# Reshaping a nanobody against FeoA

The target is the iron transporter FeoA from Nostocales.

Target sequence: MFEPFSVSGCSLSLLQPGEQGIIAFYQTQDQKILDQIHSAGIKIGTCITLEQRLPVLQIKVAGESLSLSQKVAQTIYVRIVDN

Starting nanobody, numbered sequentially along the chain: QVQLVESGGGLVQAGGSLRLSCAASGLTSSIGREAWFRRAPGKEREFVAAIYSTGDIAYYADSVKGRFTISRDHAKNTVSLQMNSLRPEDTAVYYCAASLSSSSTDRNPKGKPDYWGQGTRVTVSA

Predicted starting complex, target first:
Amino acid sequence: MFEPFSVSGCSLSLLQPGEQGIIAFYQTQDQKILDQIHSAGIKIGTCITLEQRLPVLQIKVAGESLSLSQKVAQTIYVRIVDN
Amino acid sequence: QVQLVESGGGLVQAGGSLRLSCAASGLTSSIGREAWFRRAPGKEREFVAAIYSTGDIAYYADSVKGRFTISRDHAKNTVSLQMNSLRPEDTAVYYCAASLSSSSTDRNPKGKPDYWGQGTRVTVSA
Repeated sequence: MFEPFSVSGCSLSLLQPGEQGIIAFYQTQDQKILDQIHSAGIKIGTCITLEQRLPVLQIKVAGESLSLSQKVAQTIYVRIVDN
Repeated sequence: QVQLVESGGGLVQAGGSLRLSCAASGLTSSIGREAWFRRAPGKEREFVAAIYSTGDIAYYADSVKGRFTISRDHAKNTVSLQMNSLRPEDTAVYYCAASLSSSSTDRNPKGKPDYWGQGTRVTVSA
């Protein structure tokens, strides 16, 4: 049984370096941004690791490091993974 | 058709900086991703960096991460590679490349580009 009013995640930009999150949803309707996110291998259910916040936000996805603009990072929400 | 023209190559001392530019012309609205590759003497062509057409997502090879920055100027329809802290091993011919956005099944950021420039030579002296 899951959370009935579901706070399903936090912004990717709130992770600390080394933390892992599972992509939960995107807060954008811009299809061009969504297509870029999917082409980069970022999709709902994907596990990501935040590598650094400065000078640019960098995550690891499927073994590849990606740099994300603040604009894109703000659209991505994750569920933090403990362990 | 897409045409890519590189500029900015040259000779630079180790520790120095150089900025490469790639001007795209033709059906540029069809481009989904642009990249830089390089070929050093006696080696295979290797991936350096890529950026998506929105400019919001970029990838880097481990060998250049922290030293090179890829960026896109939408107004000038150019992609640039800022190369800092250059080393002799960065000596290569650098190629600008583009991949079409219609490749919905191509999720590999290091995938095979659809178009290539002619290359620009970068020499880093010790």

All structures and binding outcomes here are computed predictions, and none is a measurement.

## 1. Asp56Gly and Lys110Glu

For the Asp56Gly and Lys110Glu candidate, predicted affinity falls relative to the starting nanobody, our first incumbent (the best design so far). In the incumbent, CDR2 residue Asp56 hydrogen-bonds to target Ser69, while CDR3 residue Lys110 forms a salt bridge with target Glu64. Glycine removes a side chain and glutamate reverses a charge, so either could hurt, but the candidate yields no reliable structure to inspect.

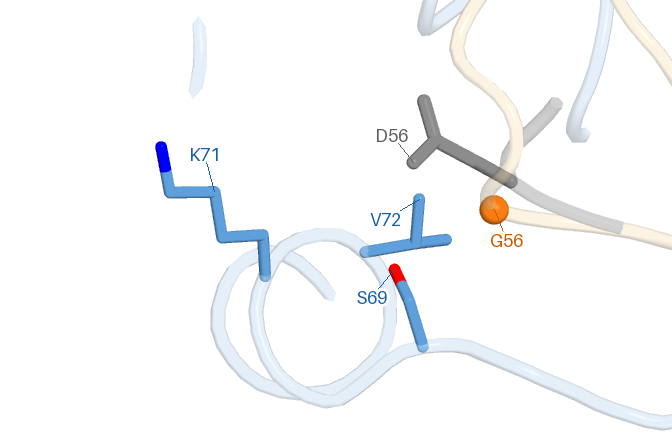
Asp56Gly beside target Ser69, Lys71 and Val72, with the old side chain gray, the new one orange and target residues blue. In every panel, a dashed line is a polar contact in that particular model; the text follows the consensus of the predictions, so the two can differ.

## 2. Ile57His

Judged against the incumbent, Ile57His weakens predicted binding. Ile57, in CDR2, nestles among target Gln36, Ile37, Ala40 and Leu68. A polar ring probably suits this largely hydrophobic patch poorly, although the mutant cannot be placed on FeoA with confidence.

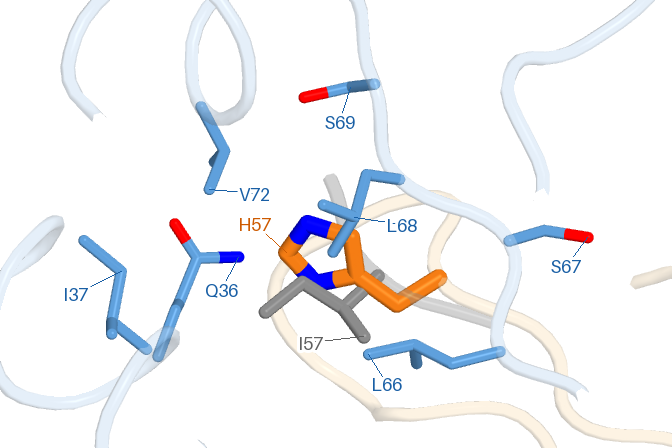
Ile57His with target Gln36, Ile37, Leu68 and their neighbors.

## 3. Pro109Ser

Pro109Ser is predicted to enhance affinity, and this candidate becomes the incumbent. Neither residue at this CDR3 position keeps a steady hold on FeoA. Elsewhere, binder Asp56 gains a salt bridge with target Lys71, and binder Ile57 reaches target Val72. Removing proline's backbone constraint may help the nanobody settle.

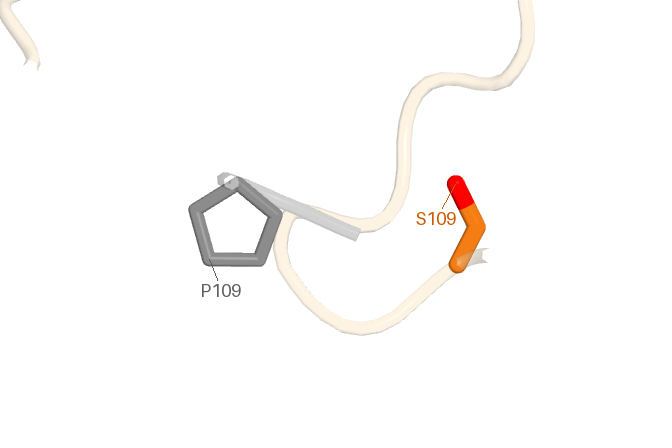
Pro109Ser, with the old binder overlaid on the new pose and no target residue close enough to draw.

## 4. Asn108Ser

With Asn108Ser, modelled binding goes down, so asparagine stays. Neither residue makes a lasting target contact from this CDR3 position, leaving the drop unexplained.

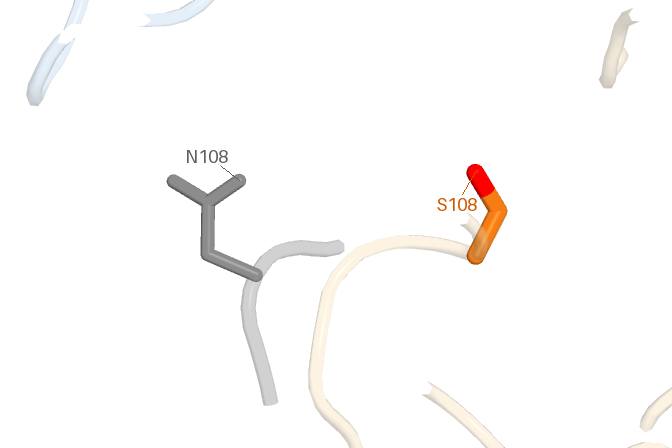
Asn108Ser, with the old binder overlaid on the new pose and no target residue within drawing range.

## 5. Asp56Asn and Ser104Leu

The candidate carrying Asp56Asn and Ser104Leu is expected to bind far more tightly than the incumbent, and both mutations carry forward. Asn56 keeps the hydrogen bonds to target Ser69 and the packing against Ser69 and Val72, but gives up the salt bridge with target Lys71. In CDR3, Leu104 grazes target Ser39, where serine had no steady contact. Binder Tyr52 also moves its hydrogen bond from that Ser39's backbone to its side chain. These modest changes hardly explain so large a gain, and neither mutation can claim it alone.

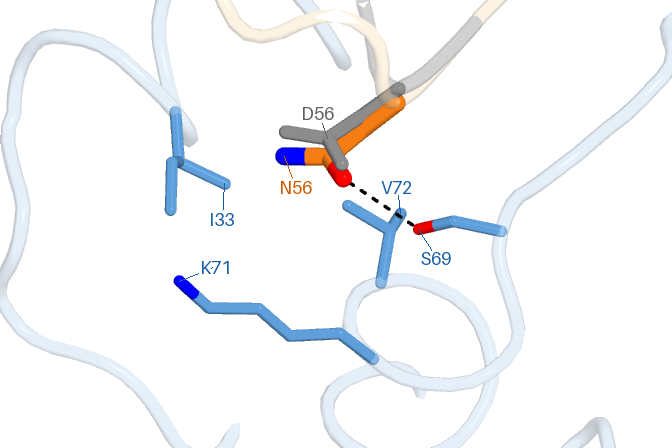
Asp56Asn with target Ile33, Ser69, Lys71 and Val72.

## 6. Thr54Ser

For Thr54Ser, predicted affinity falls sharply relative to the new incumbent. Thr54, in CDR2, hydrogen-bonds to target Gln36 and rests against Lys32 and Gln36 on a target helix. Serine keeps the bond but loses the packing, suggesting that threonine's methyl group matters.

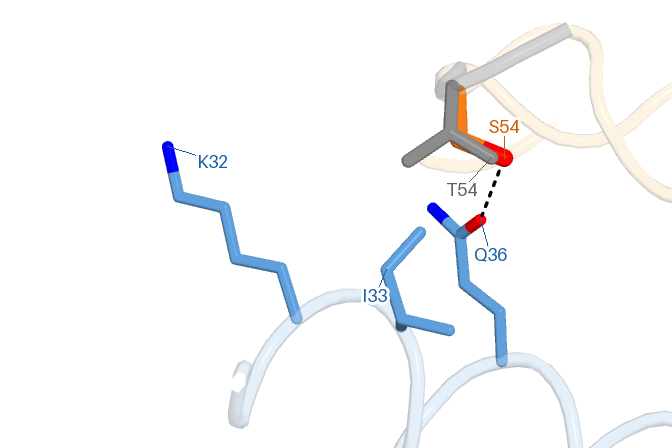
Thr54Ser with target Lys32, Ile33 and Gln36.

## 7. Ala58Phe

Judged against the incumbent, Ala58Phe improves computed binding and is kept. Alanine at this CDR2 position offers only a backbone hydrogen bond to Ser67, on a target strand. Phenylalanine preserves it and lays its ring against target Val56 and Ser67, plausibly burying surface that alanine cannot reach. The salt bridge between binder Lys110 and target Glu64 also reappears.

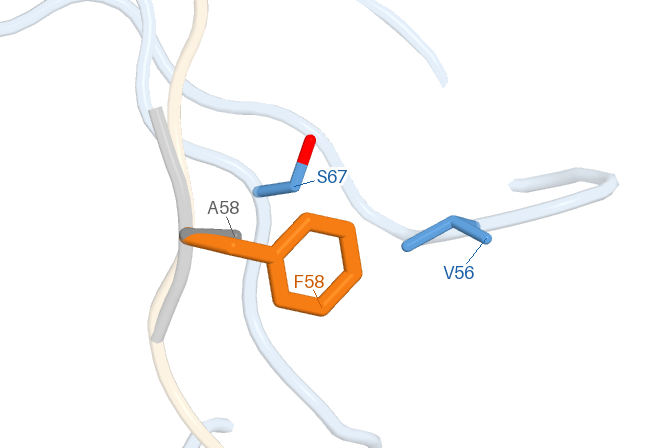
Ala58Phe with target Val56 and Ser67.

## 8. Thr54Leu and Ser109Tyr

Together, Thr54Leu and Ser109Tyr are predicted to reduce affinity, and neither is kept. Leu54 extends its packing to target Ile33 but cannot supply threonine's hydrogen bond to target Gln36. Ser109 by now has a backbone hydrogen bond to target Ser39, which tyrosine retains while also touching target Ala40 and Glu64. Meanwhile, binder Asn56 loses its side-chain bond to target Ser69. Added packing may fail to repay lost hydrogen bonds, though the mutations' effects cannot be separated.

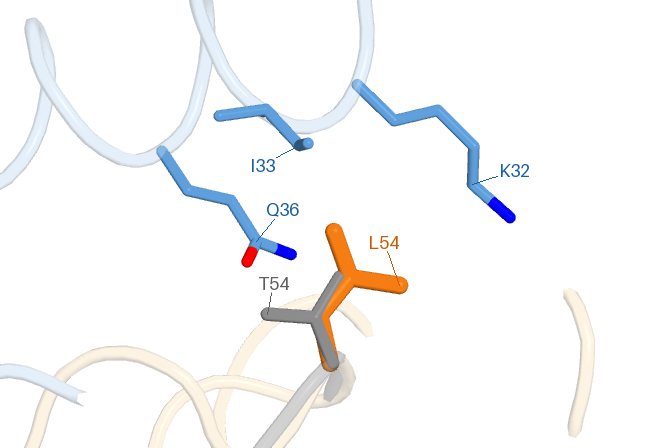
Thr54Leu with target Lys32, Ile33 and Gln36.

## 9. Asn56Lys

With Asn56Lys, predicted binding drops steeply. The nanobody shifts, and position 56 leaves target Ser69 and Val72 to lie against target Gln29. A long, positive side chain may be unwelcome so near target Lys71.

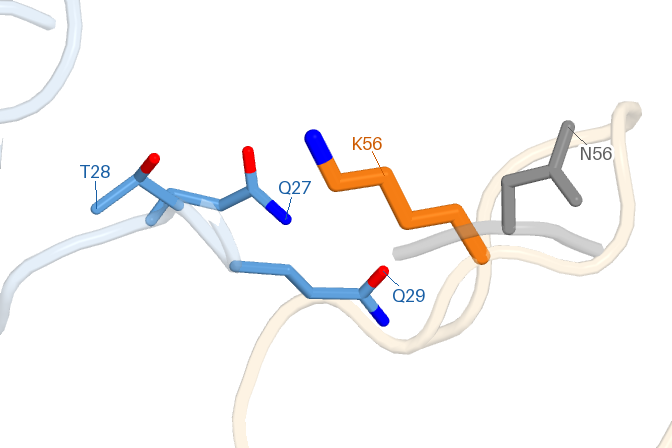
Asn56Lys with target Gln27, Thr28 and Gln29, the old binder overlaid on the new pose.

## 10. Tyr59Val

The Tyr59Val candidate is expected to bind far less tightly than the incumbent. Tyr59, in CDR2, leans on target Leu66, whereas valine only brushes target Ser65 and Leu66. Binder Arg33 and Tyr52 also lose hydrogen bonds to target Ser39, so the ring may help seat the wider interface.

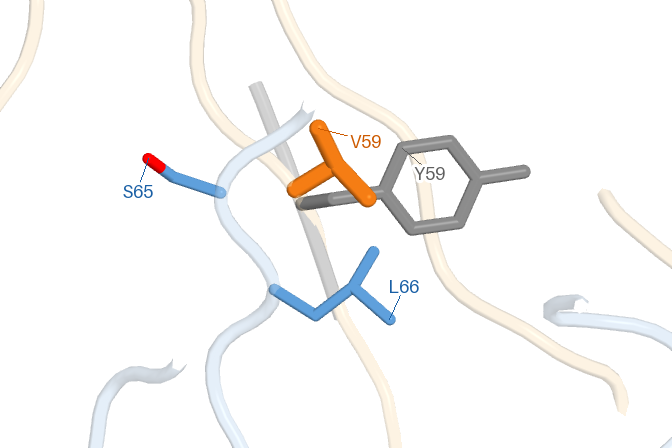
Tyr59Val with target Ser65 and Leu66.

## 11. Phe58Thr

For Phe58Thr, computed affinity falls far below the incumbent's. The backbone bond to target Ser67 survives, but the packing against target Val56 and Ser67 disappears. Threonine seems too small to stand in for the ring.

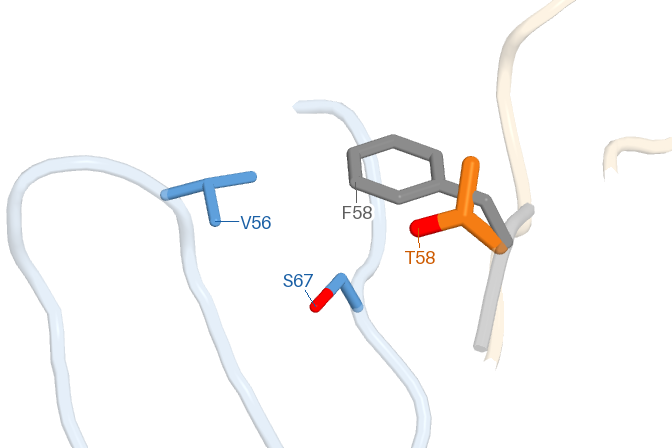
Phe58Thr with target Val56 and Ser67.

## 12. Thr54Gln and Tyr59Met

Judged against the incumbent, Thr54Gln with Tyr59Met greatly diminishes predicted binding. Gln54 still touches target Lys32 and Gln36, but now bonds to Gln36 through its own backbone. Met59 maintains contact with target Leu66. Farther away, binder Tyr52 loses its hydrogen bonds to target Ser39 and Ala40, suggesting that one or both mutations disturb the surrounding fit.

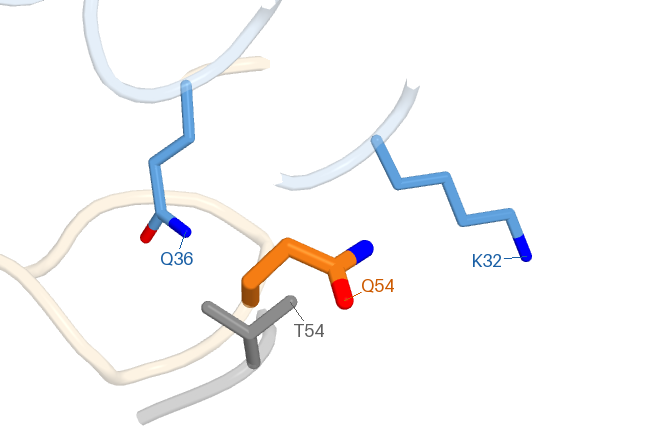
Thr54Gln with target Lys32 and Gln36.

## 13. Phe58Ile

Compared with the incumbent, Phe58Ile is predicted to reduce affinity severely. Isoleucine retains the backbone bond to target Ser67 but does not pack against it or target Val56. Hydrophobicity alone appears insufficient without phenylalanine's reach and flat shape.

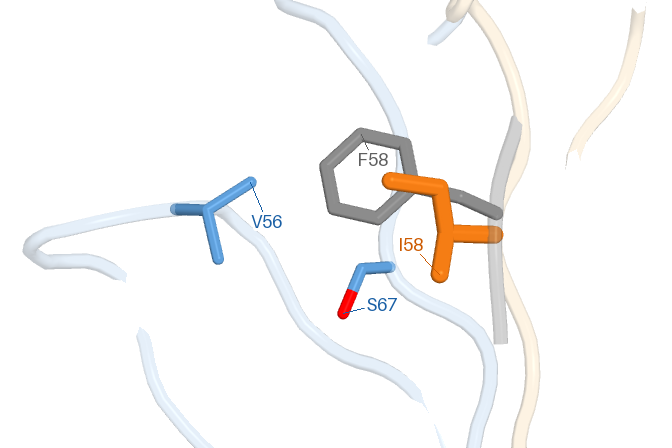
Phe58Ile with target Val56 and Ser67.

## 14. Thr54Tyr

With Thr54Tyr, modelled binding goes down by a wide margin. Tyrosine still lies against target Lys32 and Gln36, but the hydrogen bond to Gln36 is gone, as are those from binder Arg33 and Tyr52 to target Ser39. Its hydroxyl probably sits too far out to replace threonine's.

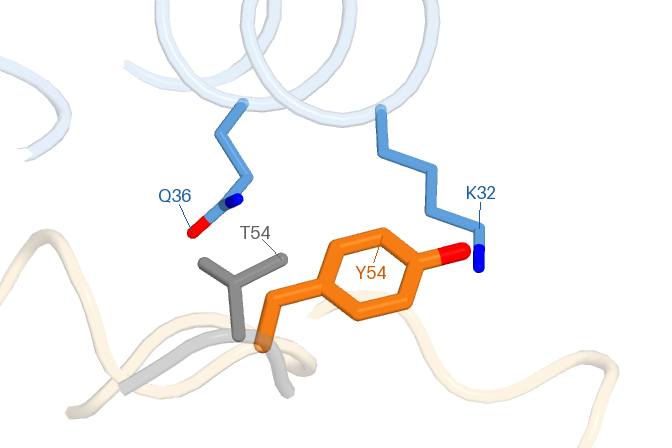
Thr54Tyr with target Lys32 and Gln36.

## 15. Asn56Glu

The Asn56Glu candidate is expected to bind about as well as the incumbent, which keeps its place. Glutamate preserves the contacts with target Ser69 and Val72 and adds a salt bridge to target Lys71, while binder Ile57 loses touch with target Ala40. The cost of stripping water from the charges may offset the new attraction.

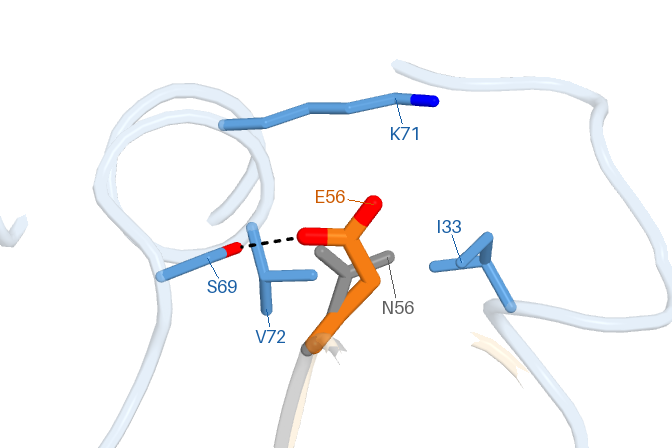
Asn56Glu with target Ile33, Ser69, Lys71 and Val72.

## 16. Phe58His

For Phe58His, predicted affinity falls sharply relative to the incumbent. Histidine keeps the backbone bond and packing with target Ser67 but misses target Val56. This smaller, more polar ring strengthens the inference that covering that valine is what makes phenylalanine useful.

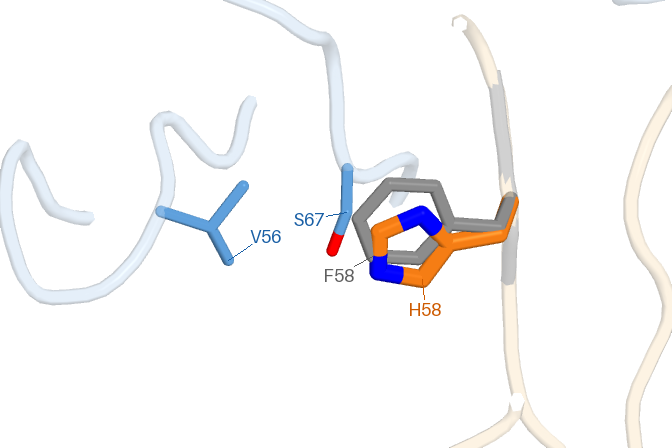
Phe58His with target Val56 and Ser67.

## 17. Ser53Arg

Judged against the incumbent, Ser53Arg weakens computed binding. Ser53, in CDR2, hydrogen-bonds to target Gln36, whereas arginine finds no stable partner on FeoA and the nanobody shifts. A short polar side chain seems the easier fit.

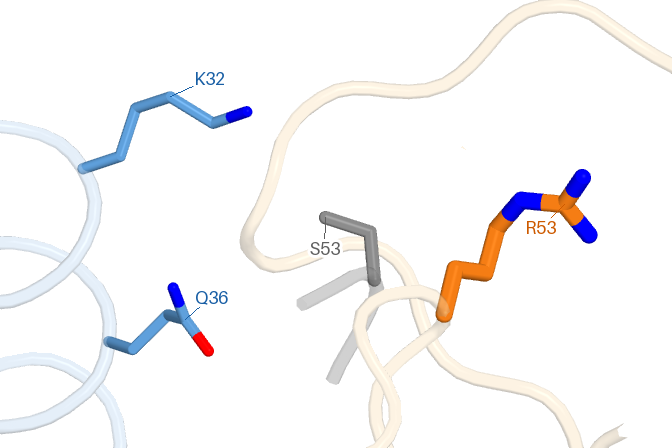
Ser53Arg with target Lys32 and Gln36.

## 18. Asn56Arg

Compared with the incumbent, Asn56Arg is predicted to reduce affinity greatly. Arginine keeps the backbone bond to target Ser69 and still touches target Val72, but loses the side-chain bond to Ser69 and brings its positive charge close to target Lys71. As with lysine, repulsion is a plausible cause.

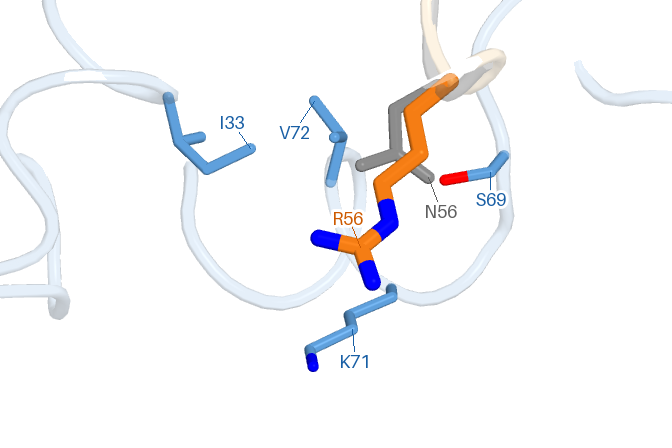
Asn56Arg with target Ile33, Ser69, Lys71 and Val72.

## What FeoA wants from a binder

The best design overall is candidate 7, which carries Asp56Asn, Ala58Phe, Ser104Leu and Pro109Ser and is predicted to bind far better than the starting nanobody.

Final sequence: QVQLVESGGGLVQAGGSLRLSCAASGLTSSIGREAWFRRAPGKEREFVAAIYSTGNIFYYADSVKGRFTISRDHAKNTVSLQMNSLRPEDTAVYYCAASLSSSLTDRNSKGKPDYWGQGTRVTVSA

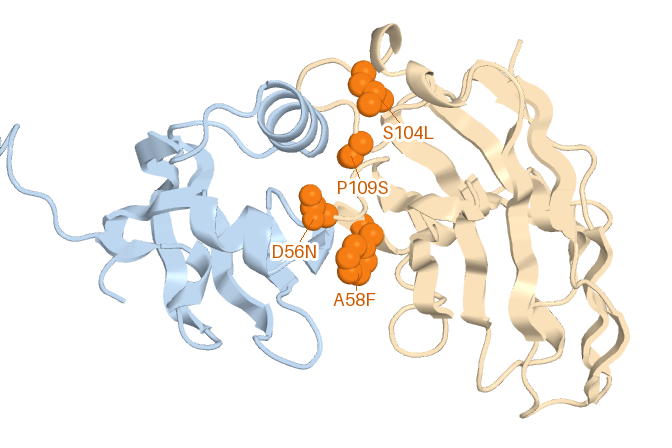
The final complex, with FeoA pale blue, the nanobody pale orange and side chains that differ from the start as orange spheres.

The predictions favor an interface built around CDR2. Facing the target helix that carries Gln36, they prefer small hydroxyl-bearing side chains: serine at binder position 53, and threonine at 54, which combines packing with a hydrogen bond. Binder Tyr52 bonds to target Ser39 and Ala40, while hydrophobic Ile57 sits between that helix and target Leu68.

Along the target strand, they favor large aromatic residues, with binder Phe58 covering target Val56 and Ser67, and binder Tyr59 resting on target Leu66. At binder position 56, asparagine and glutamate serve about equally, each hydrogen-bonding to target Ser69.

CDR3 adds backbone bonds to target His38 and Ser39, plus salt bridges from binder Asp106 and Lys110 to target Lys43 and Glu64, respectively. In this loop, the predictions prefer serine over proline at 109 and asparagine over serine at 108.

They argue against giving the binder a positive charge at 56, histidine at 57, arginine at 53, smaller side chains at 58 or 59, or either less or more bulk than threonine at 54.